The surface our binder covers belongs to a bacterial YCII-related domain-containing protein. It takes in a helix with aromatic and basic side chains, neighbouring strands and loops, and the C-terminal tail.

Here is the target: MKLFKLIFLSTFLFSAIACQAGQPSQKAQAINVSYNAELAKELGADDYGMKSYVMVVLNTGPEDSKITDKERRAKLFKGHFDNMGRLAEQGKLVLAGPLAGNKPKRGLFIFNVKTIEEAEELVKTDPTVMAGIFTYELTRYYGSAALMKVNAIHKTLQKQKI

And here is our starting design, an 87-residue minibinder: MDYFSDGFGLVELIRDFKEEELEEVKEMIEEIDDPDEYAEALYEIYLELKEDLGLGPITLRAFAQAVAFLLDLDADELYEKFEEIAQ

Computed backbone of the complex, before any changes:
């Protein structure tokens, strides 16, 4: 009885070694990967799920300290937020937010455009940039195509409006 | 997308209109880290901001979250102190 079990155990060792060496892919596929080809095409993703954008850093501008009238600043900032909303509705502005801490850095945009020139045309439509409250730096950015969904998903995460 | 009511604009607005006052509070925190004292100072800024701008209602919780981000504070702790002051 023990000799027969030892023979089967030897056979299992040989079979187990051969079987284990031949099956590297099952662990990777069984759990979490669902490639969504339709969504990847919709969002303009490359083969790696990535997309090219232009990142904008808004900096303190040369006229910021000179525009001290509160009603004028409120009007300019209302125009700034309205313009951001307009660009987001057009699918151009896919990420935006303020930066805390060190001057001169004040805010971040990511534009869904192919070129620095296209992004510069968009940022110059901002009333706060036109007035010189902000200046800007532009750089190409390579990131997830999922950024195209950030604004839509944000609305589903927001328990309360401000 | 309404960036103000969607939460993106509140931090920018507070920072732009109250930058000098927030810097004074930051210096206060760096010199003496007394949460009761700087919570009182920030609550005064909240009251001023509500009076200065026709921006619709800014909740005490939203203000606490925004200034806590700007000053690197705990938002929940700050909100609790604001509620104590408002009573």
């Amino acid at each position: 009885m023990k000799l027969f079990k030892l023979i089967f155990l030897s056979t299992f060792l040989f079979s187990a070694i051969a079987c284990q060496a031949g099956q590297p892919s099952q662990k990777a596929q069984a759990i979490n990967v669902s490639y969504n080809a339709e969504l990847a095409k919709e969002l303009g993703a490359d083969d790696y799920g990535m997309k090219s954008y232009v990142m904008v850093v808004l900096n303190t501008g040369p006229e910021d300290s000179k525009i001290t009238d509160k009603e004028r600043r409120a009007k300019l900032f209302k125009g700034h937020f309205d313009n951001m909303g307009r660009l987001a509705e057009q699918g151009k502005l896919v990420l935006a937010g303020p930066l805390a801490g060190n001057k001169p850095k004040r805010g971040l945009f990511i534009f869904n455009v192919k070129t620095i020139e296209e992004a510069e045309e968009l940022v110059k439509t901002d009333p706060t940039v036109m007035a010189g409250i902000f200046t800007y730096e532009l750089t190409r950015y390579y990131g997830s195509a999922a950024l195209m969904k950030v604004n839509a998903i944000h609305k589903t995460l927001q328990k309360q409006k401000i | 997308m309404d960036y103000f009511s969607d939460g993106f604009g509140l931090v920018e607005l507070i920072r732009d209109f109250k930058e000098e006052e927030l810097e004074e509070v930051k210096e206060m925190i760096e010199e003496i880290d007394d949460p009761d004292e700087y919570a009182e100072a920030l609550y005064e800024i909240y009251l001023e901001l509500k009076e200065d701008l026709g921006l619709g209602p800014i909740t005490l919780r939203a203000f606490a979250q925004a200034v806590a981000f700007l000053l690197d504070l705990d938002a929940d702790e700050l909100y609790e102190k604001f509620e104590e002051i408002a009573q």

The binder's first helix lies against target F77, F81 and P98, while its opening loop reaches the tail, from H154 to I162. Every structure and binding effect we discuss is a model's prediction, not an experimental finding. Each round mutates the best design so far, the template, and is compared with it.

## Round 1: L13W, R15D, D16N, I32T

Binder L13 only grazes target F77. R15 hydrogen-bonds to the target backbone but sits near the like-charged R106. D16 pairs with target R73, close to the acidic D64, and I32 has no steady contact.

This form of the binder is predicted to grip the target more tightly, and becomes the template. W13 spreads across target A74, F77 and F81, D15 forms salt bridges with K103 and R106, and N16 makes a backbone hydrogen bond with R73. Fuller packing and better matched charges probably help, though we cannot credit any one mutation.

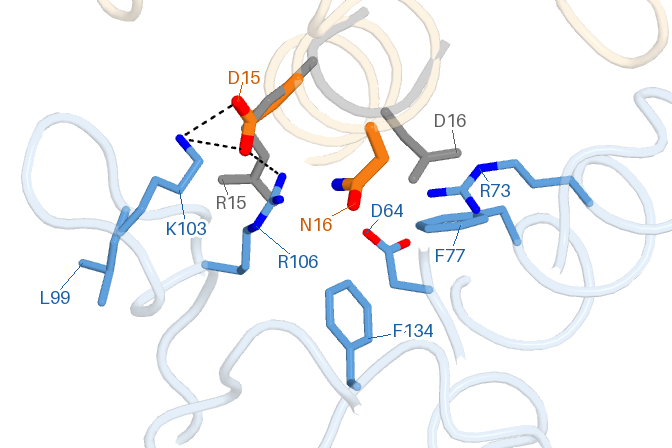
D16N and R15D, with old side chains gray and new ones orange, beside target residues in blue, including D64, R73, K103 and R106. These views use one predicted model apiece and draw its polar contacts as dashes; the text goes by what most predictions agree on, which may be fewer bonds.

## Round 2: D6Q, G7M, F8I, D15K

Binder D6 rests on target Q158, G7 and F8 make only glancing contacts, and D15 holds its salt bridges.

The variant is predicted to bind worse, so the template stays. Q6 and M7 reach target I162, and I8 meets G97 and P98. K15, however, trades the salt bridges for a positive charge beside target R106, a plausible part of the cost.

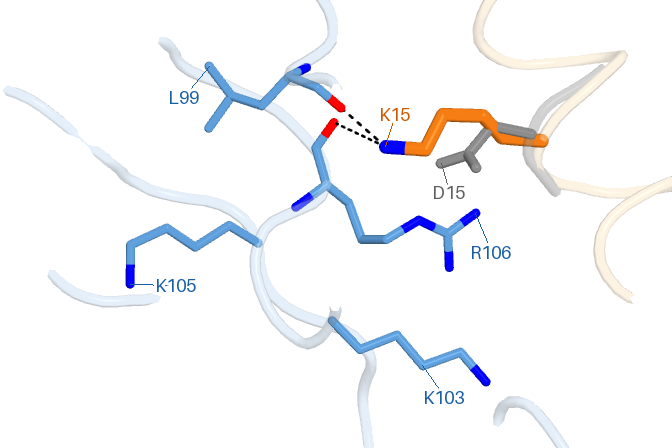
D15K beside target L99, K103, K105 and R106.

## Round 3: Y3W, F8S

Binder Y3 sits in a hydrophobic patch around target M84, A88, L93 and A96, while F8 brushes A96, P98 and H154.

For this variant, the computed affinity improves, and we carry both mutations forward. W3 lies on target M84 and A96, S8 settles against P98, and binder S5 and D6 gain hydrogen bonds to the tail region. Perhaps the large ring and small serine together let the loop seat better.

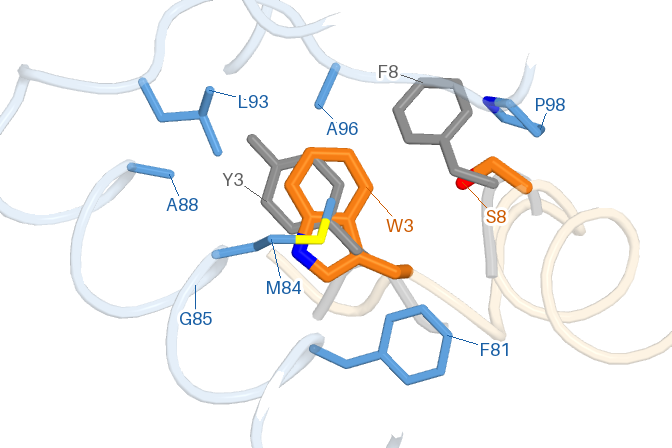
Y3W and F8S with target M84, A88, L93, A96 and P98.

## Round 4: W3Y, V11P, L53F, P57L

Here binder W3 touches target M84 and A96, V11 touches P98, L53 touches E71, and P57 skims I162.

This form is expected to grip far less tightly, and we drop it. It has no reliable pose, so we have no contacts to read. Proline may disturb the first helix, but that is a guess from general chemistry.

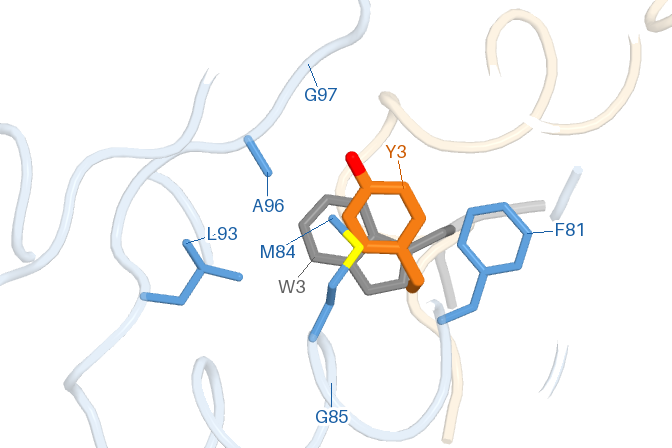
W3Y with target F81, M84, L93 and A96.

## Round 5: K18F

Binder K18, on the first helix, lies near another positive charge, target K70.

The K18F variant is predicted to bind better, and is our new template. F18 finds no lasting partner on the target, so the likely benefit is relief from charge repulsion.

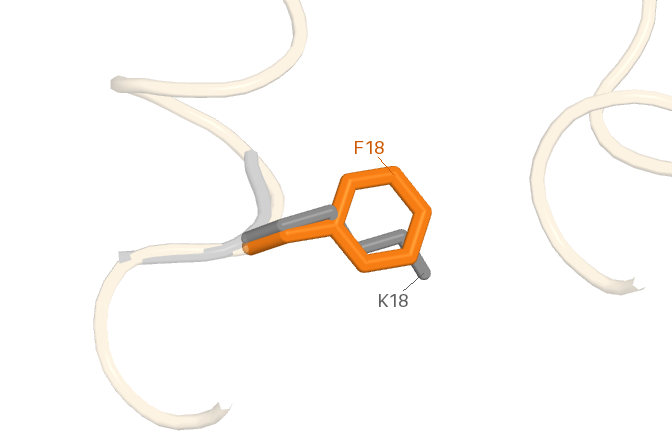
K18F, with no target residue near enough to draw.

## Round 6: V11L, E19P

Binder V11 leans on target P98. E19 forms a salt bridge with target R106, though it also sits near D64.

The modelled affinity declines, and we keep the template. L11 still meets target P98, whereas P19 has no steady contact. The lost salt bridge or proline's strain on the helix could be responsible, but we cannot exclude the leucine.

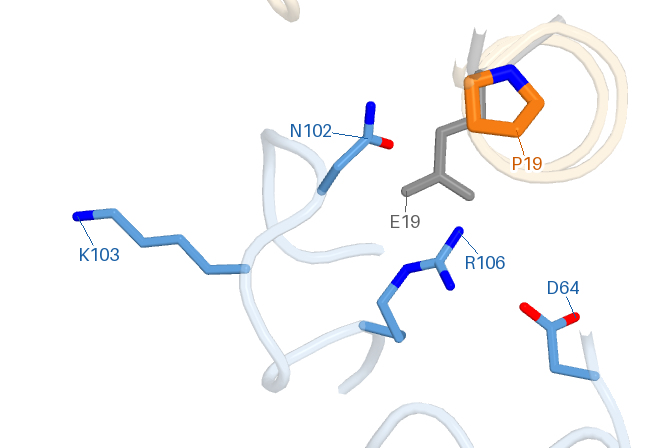
E19P near target D64, K103 and R106.

## Round 7: W3L, V11T

In the current template, W3 covers target M84, A88, L93 and A96, and hydrogen-bonds to the A96 backbone. V11 remains on target P98.

This form is predicted to grip less tightly, and is set aside. T11 keeps its contact, but L3 leaves the patch for target F81, and binder M1 and S8 lose their packing. Leucine may be too small to anchor the loop, and its side chain cannot donate that hydrogen bond.

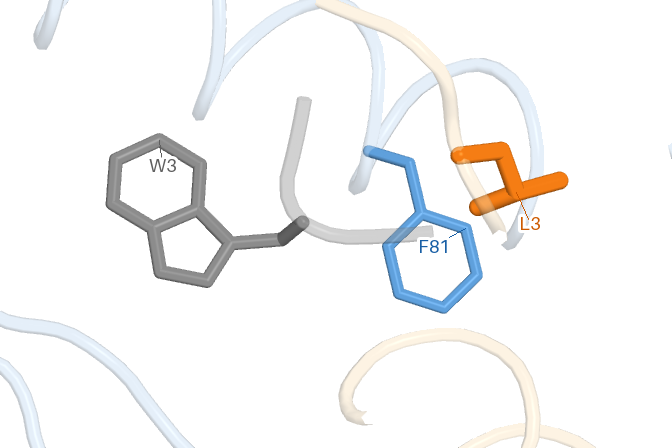
W3L and target F81, with the old binder laid onto the new pose.

## Round 8: E12Y

Binder E12 hydrogen-bonds to target H80 and lies against both H80 and F81.

The E12Y variant is predicted to bind far worse, so glutamate stays. Y12 touches target F81, G97, P98, G107 and F134, and even bonds to the G97 backbone. Yet the H80 bond is gone, as is the bridge from binder D15 to target K103. The extra packing apparently cannot repay those polar losses.

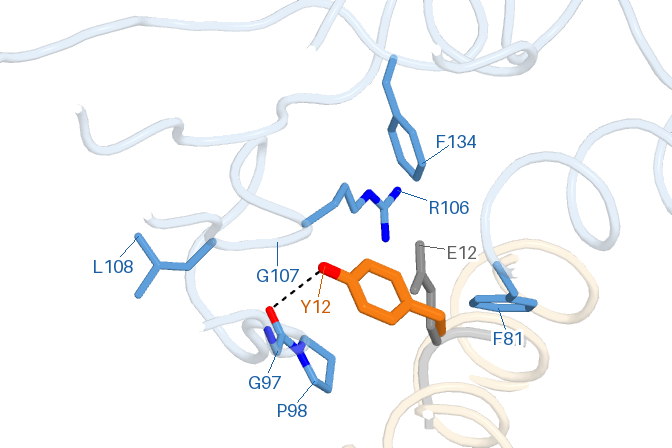
E12Y among target F81, G97, P98, G107 and F134.

## Round 9: S5D, D6F, N16E, F17E

Binder S5 hydrogen-bonds to target Q158 and I162, and D6 to H154. N16 and F17 both lie along target R73 and F77.

The computed affinity declines steeply, and we keep none of these. The pose shifts: D5 loses the tail, and F6 occupies the hydrophobic patch as W3 loses target M84. E16 and E17 both pair with target R73, but the rearranged loop probably outweighs that.

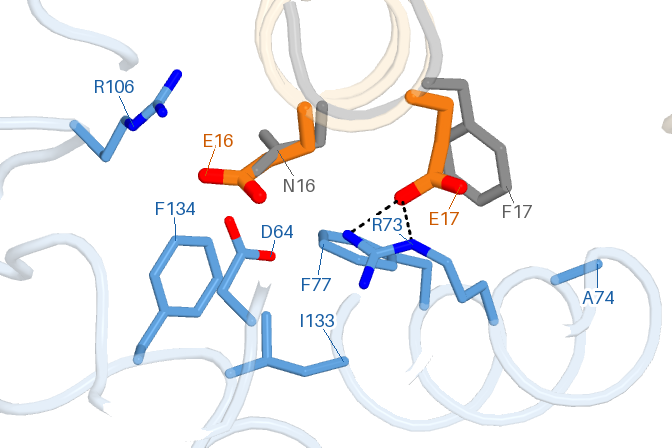
N16E and F17E with target D64, R73, F77 and R106.

## Round 10: F4V, S5F

Binder F4 touches target F81 and I162, next to S5 and its hydrogen bonds to the tail.

This form is modelled as gripping far less tightly, and is discarded. V4 moves to target N151 and K155, while F5 enters the hydrophobic patch, and W3 again loses target M84. It looks as though another aromatic residue competes for the patch and draws the loop off the tail.

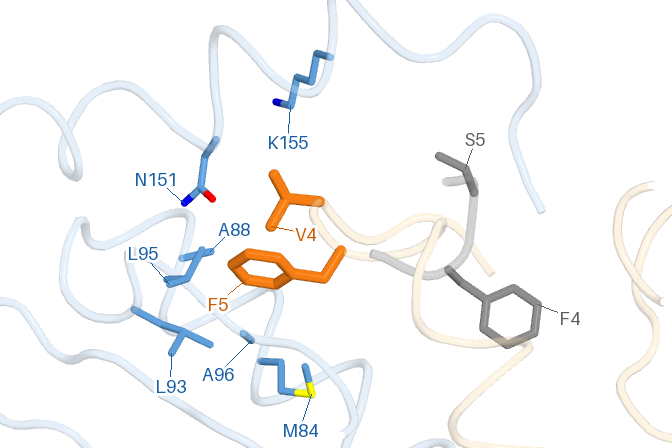
S5F and F4V with target M84, A96, N151 and K155, the old binder laid onto the new pose.

## Round 11: M1T, W3I, E12N, D52Q

Binder M1 rests on target N151 and H154, W3 fills the patch, E12 bonds to H80, and D52 scarcely reaches K70.

The variant is expected to bind much worse, leaving the template unchanged. T1 moves to target E89, I3 hardly meets the patch, N12 loses H80, and Q52 stays marginal. Several anchors weaken at once, and they may share the blame.

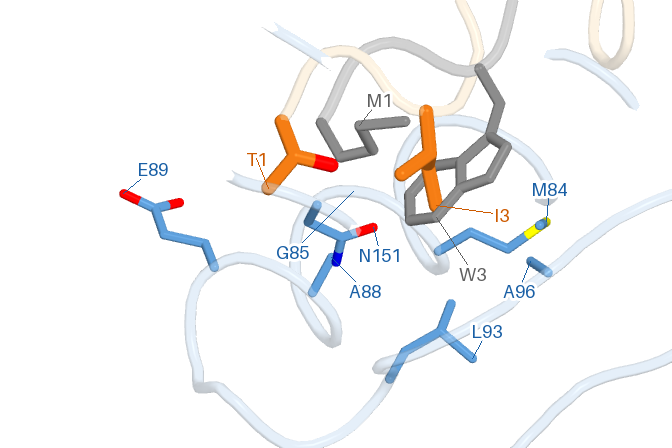
W3I and M1T with target M84, A88, E89 and N151.

## Round 12: D6I, S8M, W13M, F17D

Binder D6 bonds to target H154, S8 sits on P98, and W13 and F17 cover the target helix around A74 and F77.

The predicted affinity falls sharply, and the template stands. No trustworthy pose emerges, so we can only suspect that removing the aromatic rings and a hydrogen bond leaves too little support.

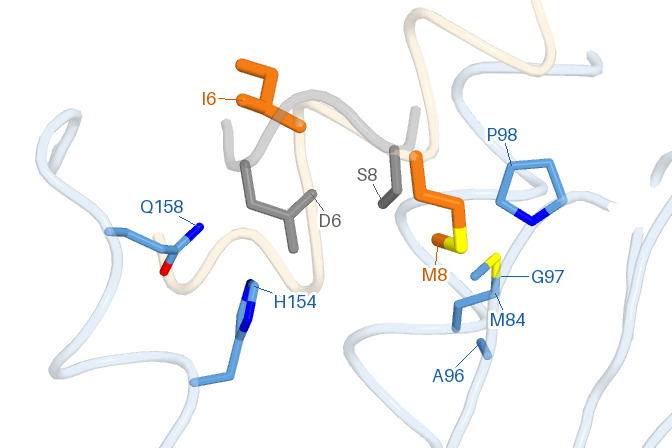
S8M and D6I with target M84, P98, H154 and Q158.

## Round 13: S8F, E12A

We return to binder S8, against target P98, and E12, bonded to target H80.

This form is predicted to grip far less tightly, and we pass over it. F8 reaches target F81, M84 and P98, but A12 cannot bond to H80, and binder S5 loses its bonds to Q158. Once more, added bulk seems a poor exchange for hydrogen bonds.

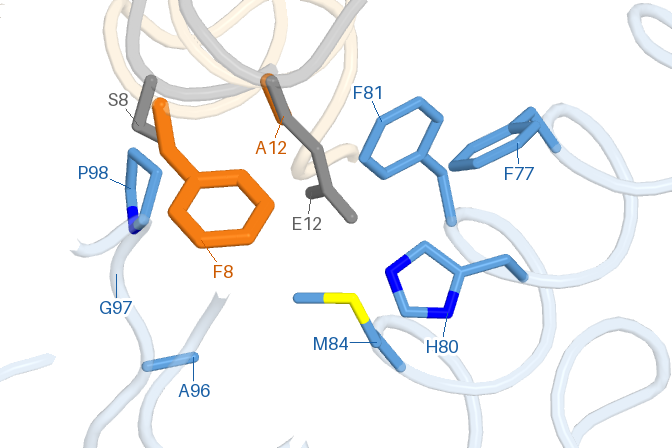
E12A and S8F with target H80, F81, M84 and P98.

## Round 14: S8N, N16H, E19D, F69V

Binder S8 contacts target P98, N16 meets R73 and F77, and E19 pairs with R106. F69, from the binder's third helix, rests on target A100.

The variant is computed to bind far worse, and is not kept. It cannot be placed on the target with confidence, so contacts offer no explanation.

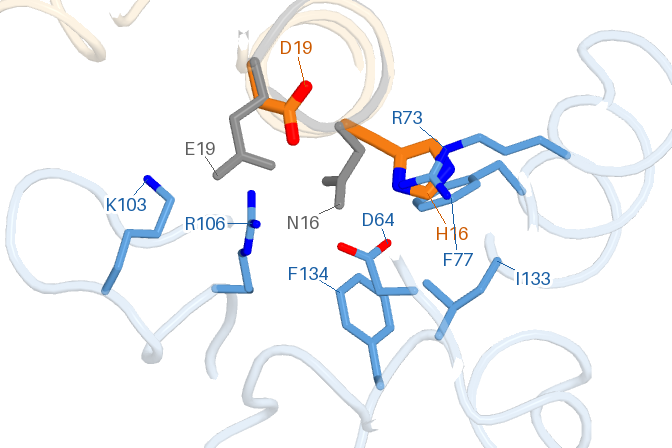
N16H and E19D with target D64, R73, F77 and R106, the variant laid onto the earlier design's pose.

## Round 15: E19W

Binder E19, the partner of target R106, now changes on its own.

For the E19W variant, the predicted affinity declines, so we retain glutamate. W19 lies against target K103, but the R106 bridge disappears, along with binder D15's bridge to K103. As in round 6, lost charge pairing is a likely cost.

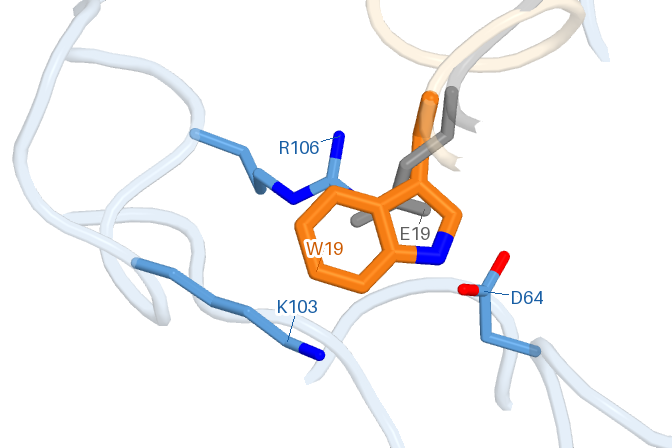
E19W beside target D64, K103 and R106.

## What this target wants

Our best design is the template from round 5, carrying Y3W, F8S, L13W, R15D, D16N, K18F and I32T. It is predicted to bind far better than the start, with a confidently modelled interface.

Here is its sequence: MDWFSDGSGLVEWIDNFFEEELEEVKEMIEETDDPDEYAEALYEIYLELKEDLGLGPITLRAFAQAVAFLLDLDADELYEKFEEIAQ

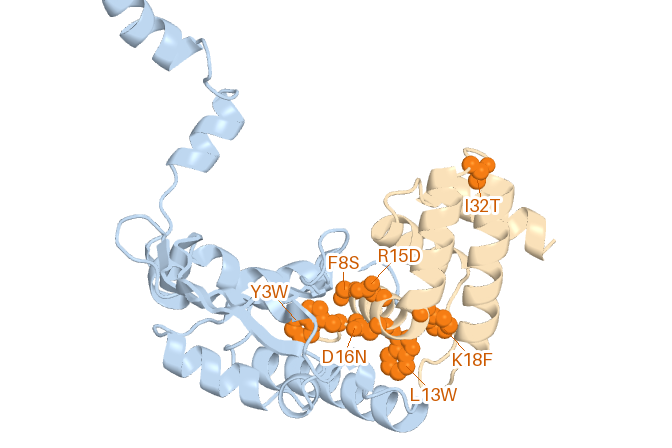
The whole final complex, target pale blue and binder pale orange, with side chains that differ from the start as orange spheres.

In the binder's opening loop, the predictions favor tryptophan at position 3 for the target's M84 and A96 patch, with small polar S5 and D6 bonding to target Q158 and H154. Along the binder's first helix, they favor a small residue at 8 against target P98, glutamate at 12 for H80, and aromatics at 13 and 17 over A74 and F77. Acids at binder 15 and 19 suit the target's basic K103 and R106, while neutral residues at 16 and 18 avoid like charges at target D64 and K70. Only positions 12, 18 and 19 are tested singly, so the rest is less certain.

The predictions argue against extra aromatics at binder 5 and 6, proline in the first helix, and positive charges facing the target's basic residues. Above all, they favor keeping well placed hydrogen bonds and salt bridges over trading them for more packing.